A nanobody against the citrate lyase acyl carrier protein

The nanobody covered a patch of helix and loop on the citrate lyase acyl carrier protein from Bacillota. The patch combined exposed hydrophobic side chains with a few polar and acidic ones and stretches of accessible backbone.

Target sequence: MKILNTAVAGTLESSDVYVKVEPSDTLEISIESVVYNQFAEEIRASVESVLNELGVESGKISINDKGAIDCVIQARVETAIKRAGGNH

Starting nanobody: QVQLQESGGGLVQAGGSLRLSCAASGNISSKNPFGWYRQAPGKEREFVAAISSKGDAAYADSVKGRFTISRDNAKNTVYLQMNSLKPEDTAVYYCASMTSGYWGQGTQVTVSS

Co-folded model of the target and the binder:
Amino acid sequence: MKILNTAVAGTLESSDVYVKVEPSDTLEISIESVVYNQFAEEIRASVESVLNELGVESGKISINDKGAIDCVIQARVETAIKRAGGNH
Amino acid sequence: QVQLQESGGGLVQAGGSLRLSCAASGNISSKNPFGWYRQAPGKEREFVAAISSKGDAAYADSVKGRFTISRDNAKNTVYLQMNSLKPEDTAVYYCASMTSGYWGQGTQVTVSS
């Protein structure tokens, strides 16, 4: 899949994650989290797992995590990417 | 079958303490990352604390300095020590295996003023 438009998913509420994706010629993953110092590697791996499964090779993916469990992070990333893939 | 079971909730006066336990069974190991979450009546569920696979703890600002997350891998159990409790801490508390996505059924904590 390709990131063709800017799209968002999730919220900034506690236990959720806010995900923004934007078109870019490079692949950039930016992570903010209330648990960053303890979980940054795991959060990055969860995001990368979704990108690999969806075949996303470029884009700017911005994560603002408020303590979400891994499956919520993955769900919000997938939703944002699907929303960014065009008018369906 | 895989289950997480919380215990240790109850009624306590403001300023008091409680220790919550989360017993893991089945394929769930307390060595995996775990989180404590809470939900008060009429509110959205919120993050309270998490412990990483390496044992590093993180806390929501509202509980930092008052709550401590820990674990005992020999008992396959995760704990939440809650000190200096406030009426605002009244909620159902849930533990979750953050990588597996499993949740306990919750334990009620009620803090009277």

All structures and effects on binding described here were computed predictions, and none was measured. Residues are numbered sequentially along each chain, not by an antibody scheme.

On the target, Gln38, Phe39, Glu42 and Asp70 lay in helices, while Ser14, Ser15, Val34, Val35 and Gly67 to Ile69 lay in loops. The binder's Pro33 in CDR1 and Ala50 and Ser52 in CDR2 surrounded the target's Phe39, and Met98 in CDR3 reached both Phe39 and Ile69. Framework residues Tyr37, Arg45, Phe47 and Trp103 met the loops. The starting design was the first lead. Below, mutated positions are the binder's, and the residues they contact are the target's.

The Ser52→Ile + Gly101→Val variant was predicted to bind far less tightly than the starting design. Ser52 had rested against Phe39, and Gly101 in CDR3 had grazed Ile69. Branched side chains may have crowded these sites, but the variant could not be placed reliably on the target, so its contacts were unknown.

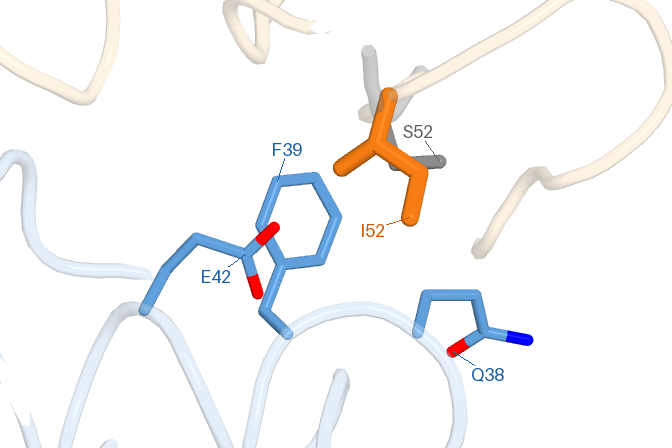
Ser52→Ile near the target's Gln38, Phe39 and Glu42, with the old side chain in gray, the new one in orange and target residues in blue. Here and below, any dashes link polar atoms that lie close in one sampled model; a bond that most other predictions lack is treated as absent in the text.

Adding Ala58→Ser + Gly101→Tyr was expected to make binding much weaker. The methyl of Ala58 in CDR2 had sat against Val35 and Gln38. A hydroxyl there, or a large ring at 101, may have fitted poorly, though again no trustworthy complex emerged to show it.

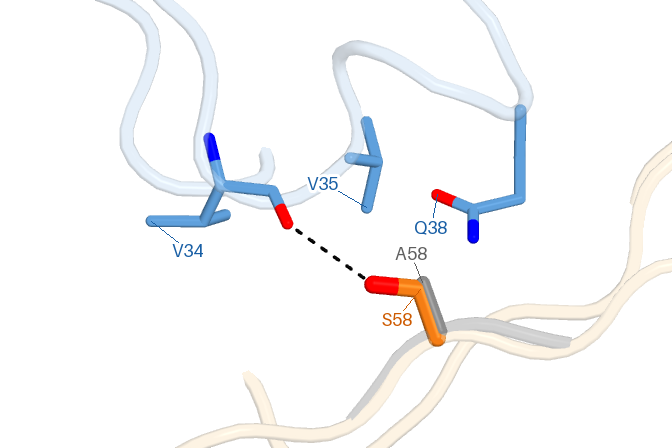
Ala58→Ser with the target's Val34, Val35 and Gln38.

Ser52→Gly + Ala57→Lys gave a large loss in predicted affinity. Lys57 kept the backbone hydrogen bond that Ala57 had made to Gln38, while Gly52 all but lost contact with Phe39. Uncovering that ring was a plausible cost, although the lysine could also have contributed.

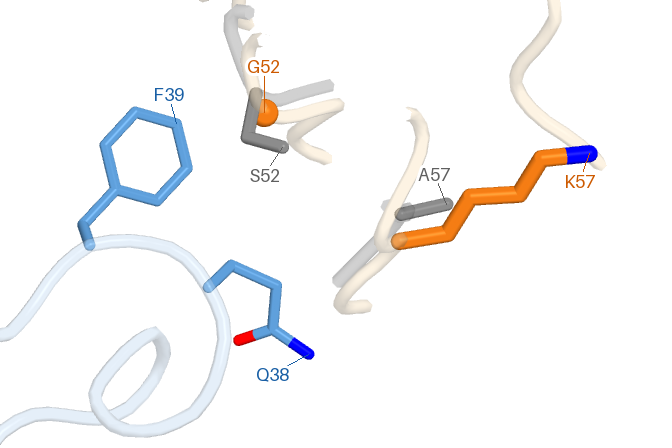
Ser52→Gly + Ala57→Lys with the target's Gln38 and Phe39.

Ala57→Gly, applied alone, yielded a tighter predicted binder and became the current lead. The contacts did not explain this, since the residue gave up its backbone hydrogen bond and only brushed Gln38. Glycine allows backbone angles that other residues disfavor, so it may have let CDR2 settle more comfortably.

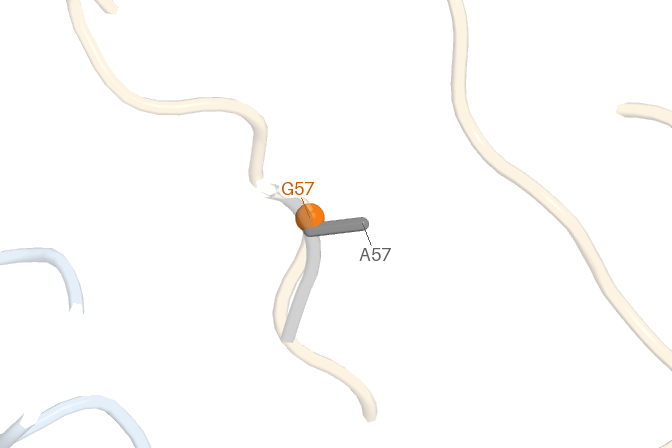
Ala57→Gly, with no target residue close enough to be drawn.

With Gly57→Phe + Met98→Gln, the binder likely ranked far below the current lead. Phe57 restored the backbone hydrogen bond to Gln38. Gln98 kept methionine's contact with Ile69 and its main-chain bond to Asp70, but no longer lay against Phe39. Losing that hydrophobic contact or the freedom of glycine could each have hurt.

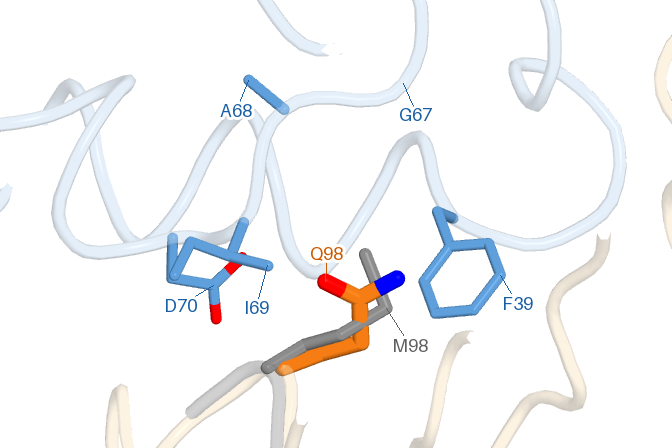
Met98→Gln with the target's Phe39, Gly67, Ala68, Ile69 and Asp70.

After Pro33→Ala + Ala96→Phe, predicted affinity fell sharply. Ala33 still met Phe39, and Phe96 in CDR3 pressed against Ile69, which alanine had hardly reached. The binder's Phe47 gained a backbone hydrogen bond to Ser15, but CDR2 lost the contacts of Ser52 with Phe39 and Asp56 with Gln38, plus a hydrogen bond from Ser53 to Glu42. This suggested that the binder had shifted at the expense of its hold on the helix.

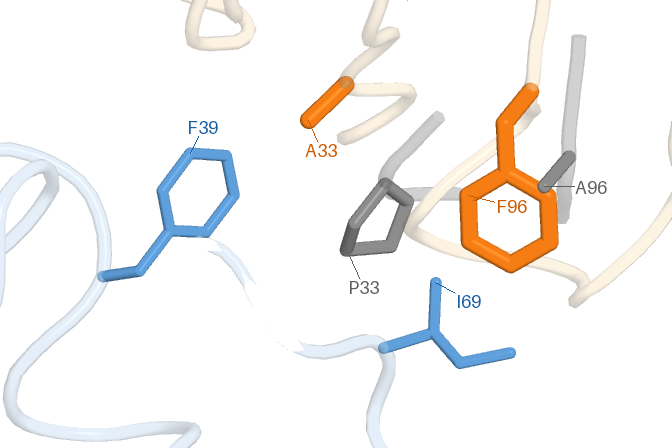
Pro33→Ala + Ala96→Phe with the target's Phe39 and Ile69.

The Thr99→Pro variant was predicted to bind far less tightly than the current lead. Both residues only skimmed Asp70, so the contacts offered no explanation. Proline restricts the backbone and lacks an amide hydrogen, and it may have strained CDR3 right beside the main-chain bond from Met98 to Asp70.

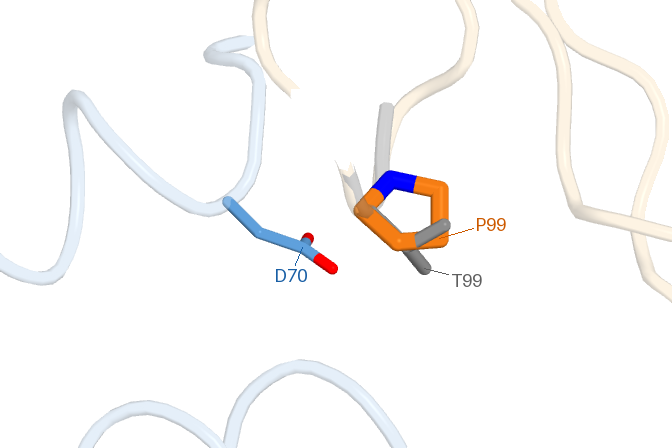
Thr99→Pro with the target's Asp70.

Adding Ser52→Asn + Thr99→Asn was expected to tighten binding, and both mutations were carried forward. Asn52 kept serine's contacts with Gln38 and Phe39 and added a hydrogen bond to the Gln38 backbone, while Asn99 stayed at the fringe of Asp70. The binder's Ser53 lost its bond to Glu42, and Asp56 its contact with Gln38. The new hydrogen bond was an attractive explanation, but neither mutation was tested alone.

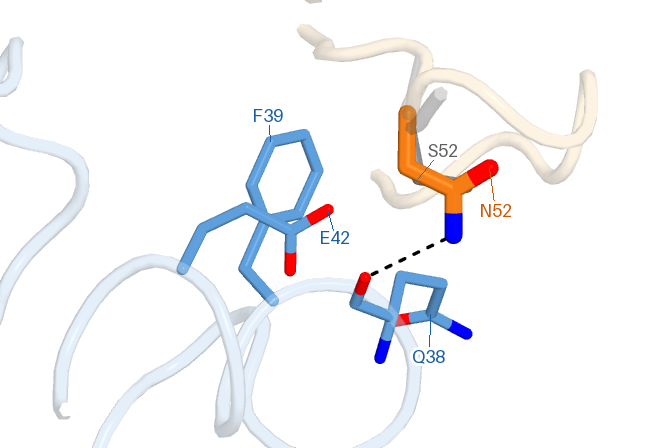
Ser52→Asn with the target's Gln38, Phe39 and Glu42.

Ile51→Val + Gly101→Val brought a large predicted loss of affinity. Position 51 in CDR2 remained marginal to Phe39. Glycine at 101 had grazed Ile69 and Cys71, whereas valine sat against Cys71, and the binder's Asn52 lost its packing against Gln38. Every variant replacing Gly101 fared badly, hinting at a need for little bulk or a flexible backbone, though each carried a second mutation.

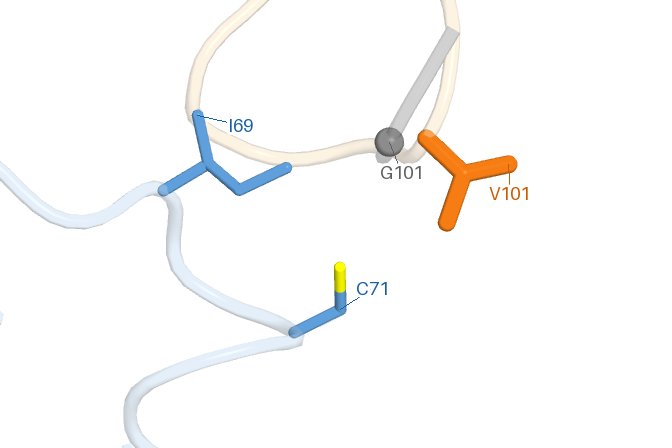
Gly101→Val with the target's Ile69 and Cys71.

Pro33→Ala + Ala58→Pro yielded a much looser binder in the prediction. Ala33 still touched Phe39, and Pro58 retained the contacts with Val35 and Gln38, but the binder's Phe47 came away from Val34. That small change hardly accounted for the drop. Removing one proline and introducing another may have altered the shapes the loops preferred.

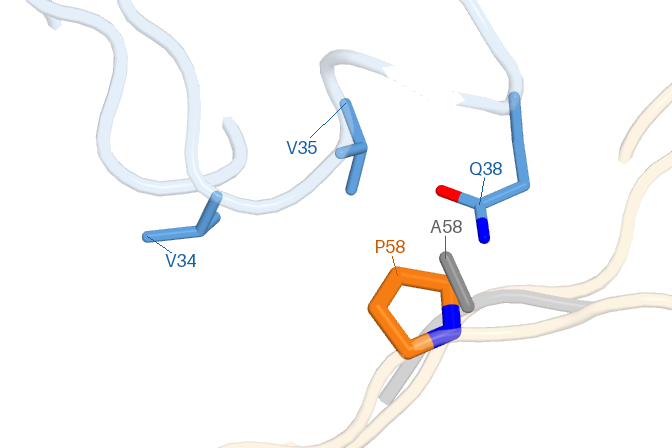
Ala58→Pro with the target's Val34, Val35 and Gln38.

With Ala96→Leu + Asn99→Gly, the binder likely ranked far below the current lead. The original residues had made only glancing contact with Ile69 and Asp70, respectively, and the variant's placement was too uncertain to interpret. As with phenylalanine earlier, extra bulk at 96 was one suspect, and a slacker CDR3 was another.

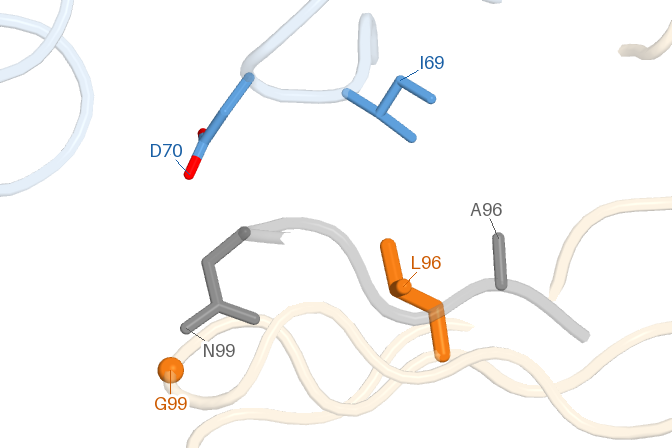
Ala96→Leu + Asn99→Gly with the target's Ile69 and Asp70.

After Ala58→Gly + Met98→Trp, predicted affinity rose, and this variant became the current lead. Trp98 kept methionine's contacts with Phe39 and Ile69 and the main-chain bond to Asp70. It also lay against Glu42 and Asp70 and hydrogen-bonded to the Ala68 backbone, as suits a broad ring with an NH donor. Gly58 largely withdrew from Val35 and Gln38, while neighboring Gly57 gained a backbone hydrogen bond to Gln38. Either change, or both, could have produced the gain.

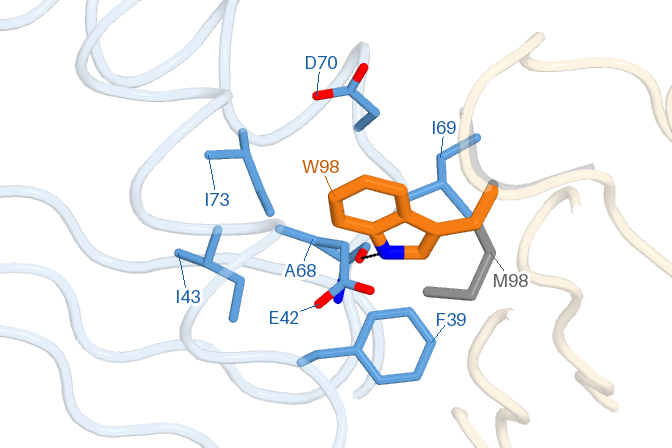
Met98→Trp with the target's Phe39, Glu42, Ile43, Ala68, Ile69, Asp70 and Ile73.

The Ile51→Ser variant was predicted to bind about as well as the current lead and was not kept. Neither side chain did more than brush Phe39, which suggested that the interface asked little of this position.

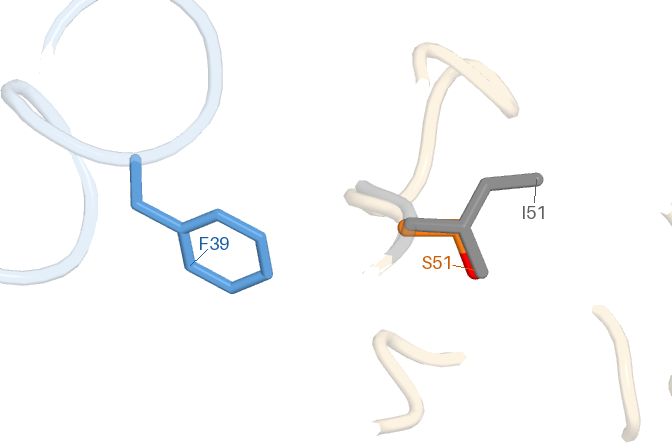
Ile51→Ser with the target's Phe39.

Adding Pro33→Tyr + Gly57→Asn was expected to weaken binding. Tyr33 reached Glu42 as well as Phe39, Asn57 kept the backbone bond to Gln38, and the binder's Asp56 regained contact with Gln38. Asn52, however, lost Phe39. The tyrosine may have displaced it, and giving up Gly57 may have carried its own cost.

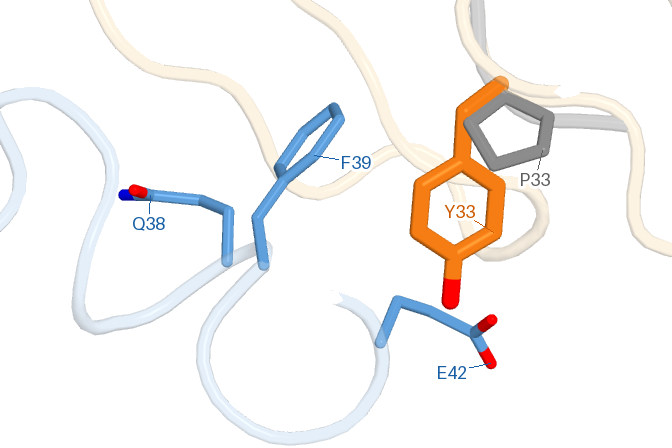
Pro33→Tyr with the target's Gln38, Phe39 and Glu42.

Asn52→Ser + Trp98→Arg left predicted affinity about level, and the current lead stood. Ser52 still met Phe39 but lacked the bond to the Gln38 backbone, while Asp56 again touched Gln38. Arg98 lost tryptophan's packing against Glu42 and Asp70, yet kept Phe39, Ile69 and the bonds to Ala68 and Asp70, and added one to the Gly67 backbone. Its long aliphatic stem and donor-rich tip apparently could do much of the indole's work.

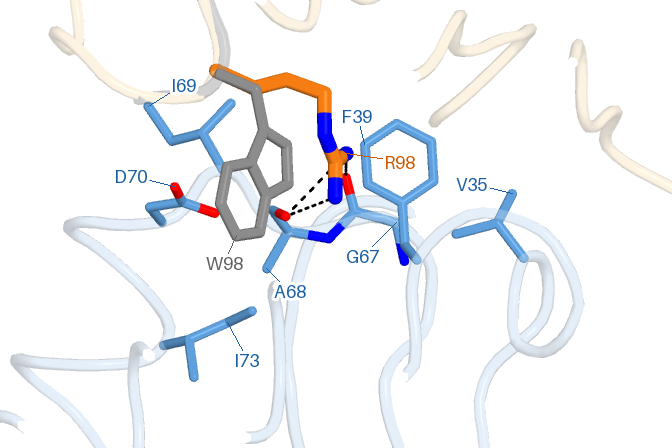
Trp98→Arg with the target's Val35, Phe39, Gly67, Ala68, Ile69, Asp70 and Ile73.

Asn52→Ala + Gly58→Ser yielded a looser predicted binder. Ala52 touched Gln38 and Phe39 but could not make asparagine's hydrogen bond. Ser58 moved against Val35, and the binder's Gly57 lost its backbone bond to Gln38. CDR2 thus gave up two hydrogen bonds to one target residue, a plausible reason for the decline.

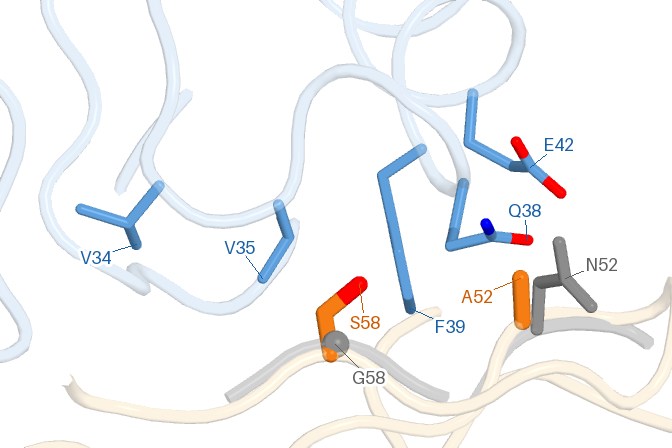
Asn52→Ala + Gly58→Ser with the target's Val34, Val35, Gln38, Phe39 and Glu42.

The best design overall carried Ser52→Asn + Ala57→Gly + Ala58→Gly + Met98→Trp + Thr99→Asn. It was predicted to bind far better than the starting nanobody, with a confidently modelled interface.

Final nanobody: QVQLQESGGGLVQAGGSLRLSCAASGNISSKNPFGWYRQAPGKEREFVAAINSKGDGGYADSVKGRFTISRDNAKNTVYLQMNSLKPEDTAVYYCASWNSGYWGQGTQVTVSS

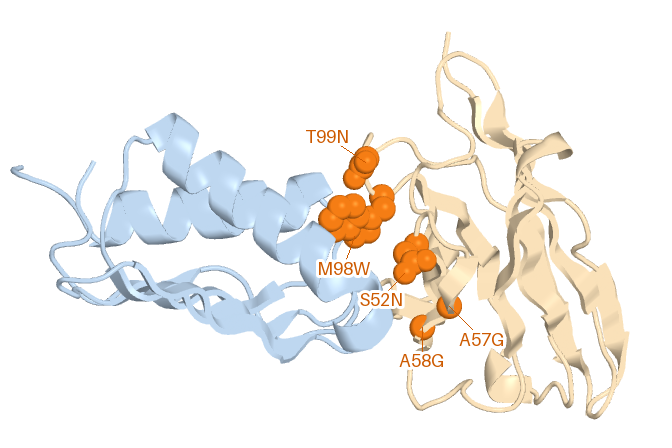
The final complex, with the target in pale blue, the binder in pale orange and side chains that differ from the start as orange spheres.

For this target, the predictions favored covering Phe39 and Ile69 while hydrogen-bonding to the backbone around them. At binder position 98, that meant a long side chain able to span both and donate a hydrogen bond: tryptophan, or possibly arginine. Pro33, Ala50 and Asn52 completed the cover of Phe39, with a small polar residue preferred at 52. Glycine was favored at 57 and accompanied a gain at 58, and in the final design Asn52 and Gly57 both bonded to Gln38. The framework aromatics, never varied, held the loops: Tyr37 at Ser15, Gly67 and Ile69, Phe47 at Ser14, Val34, Val35 and Gly67, and Trp103 at Ile69.

The predictions argued directly against proline at 99 and, from paired mutations only, against replacing Pro33 or enlarging Ala96 or Gly101. They gave no consistent reward for extra contact at the edges, favoring designs that kept Phe39 enclosed and CDR2 seated against the helix.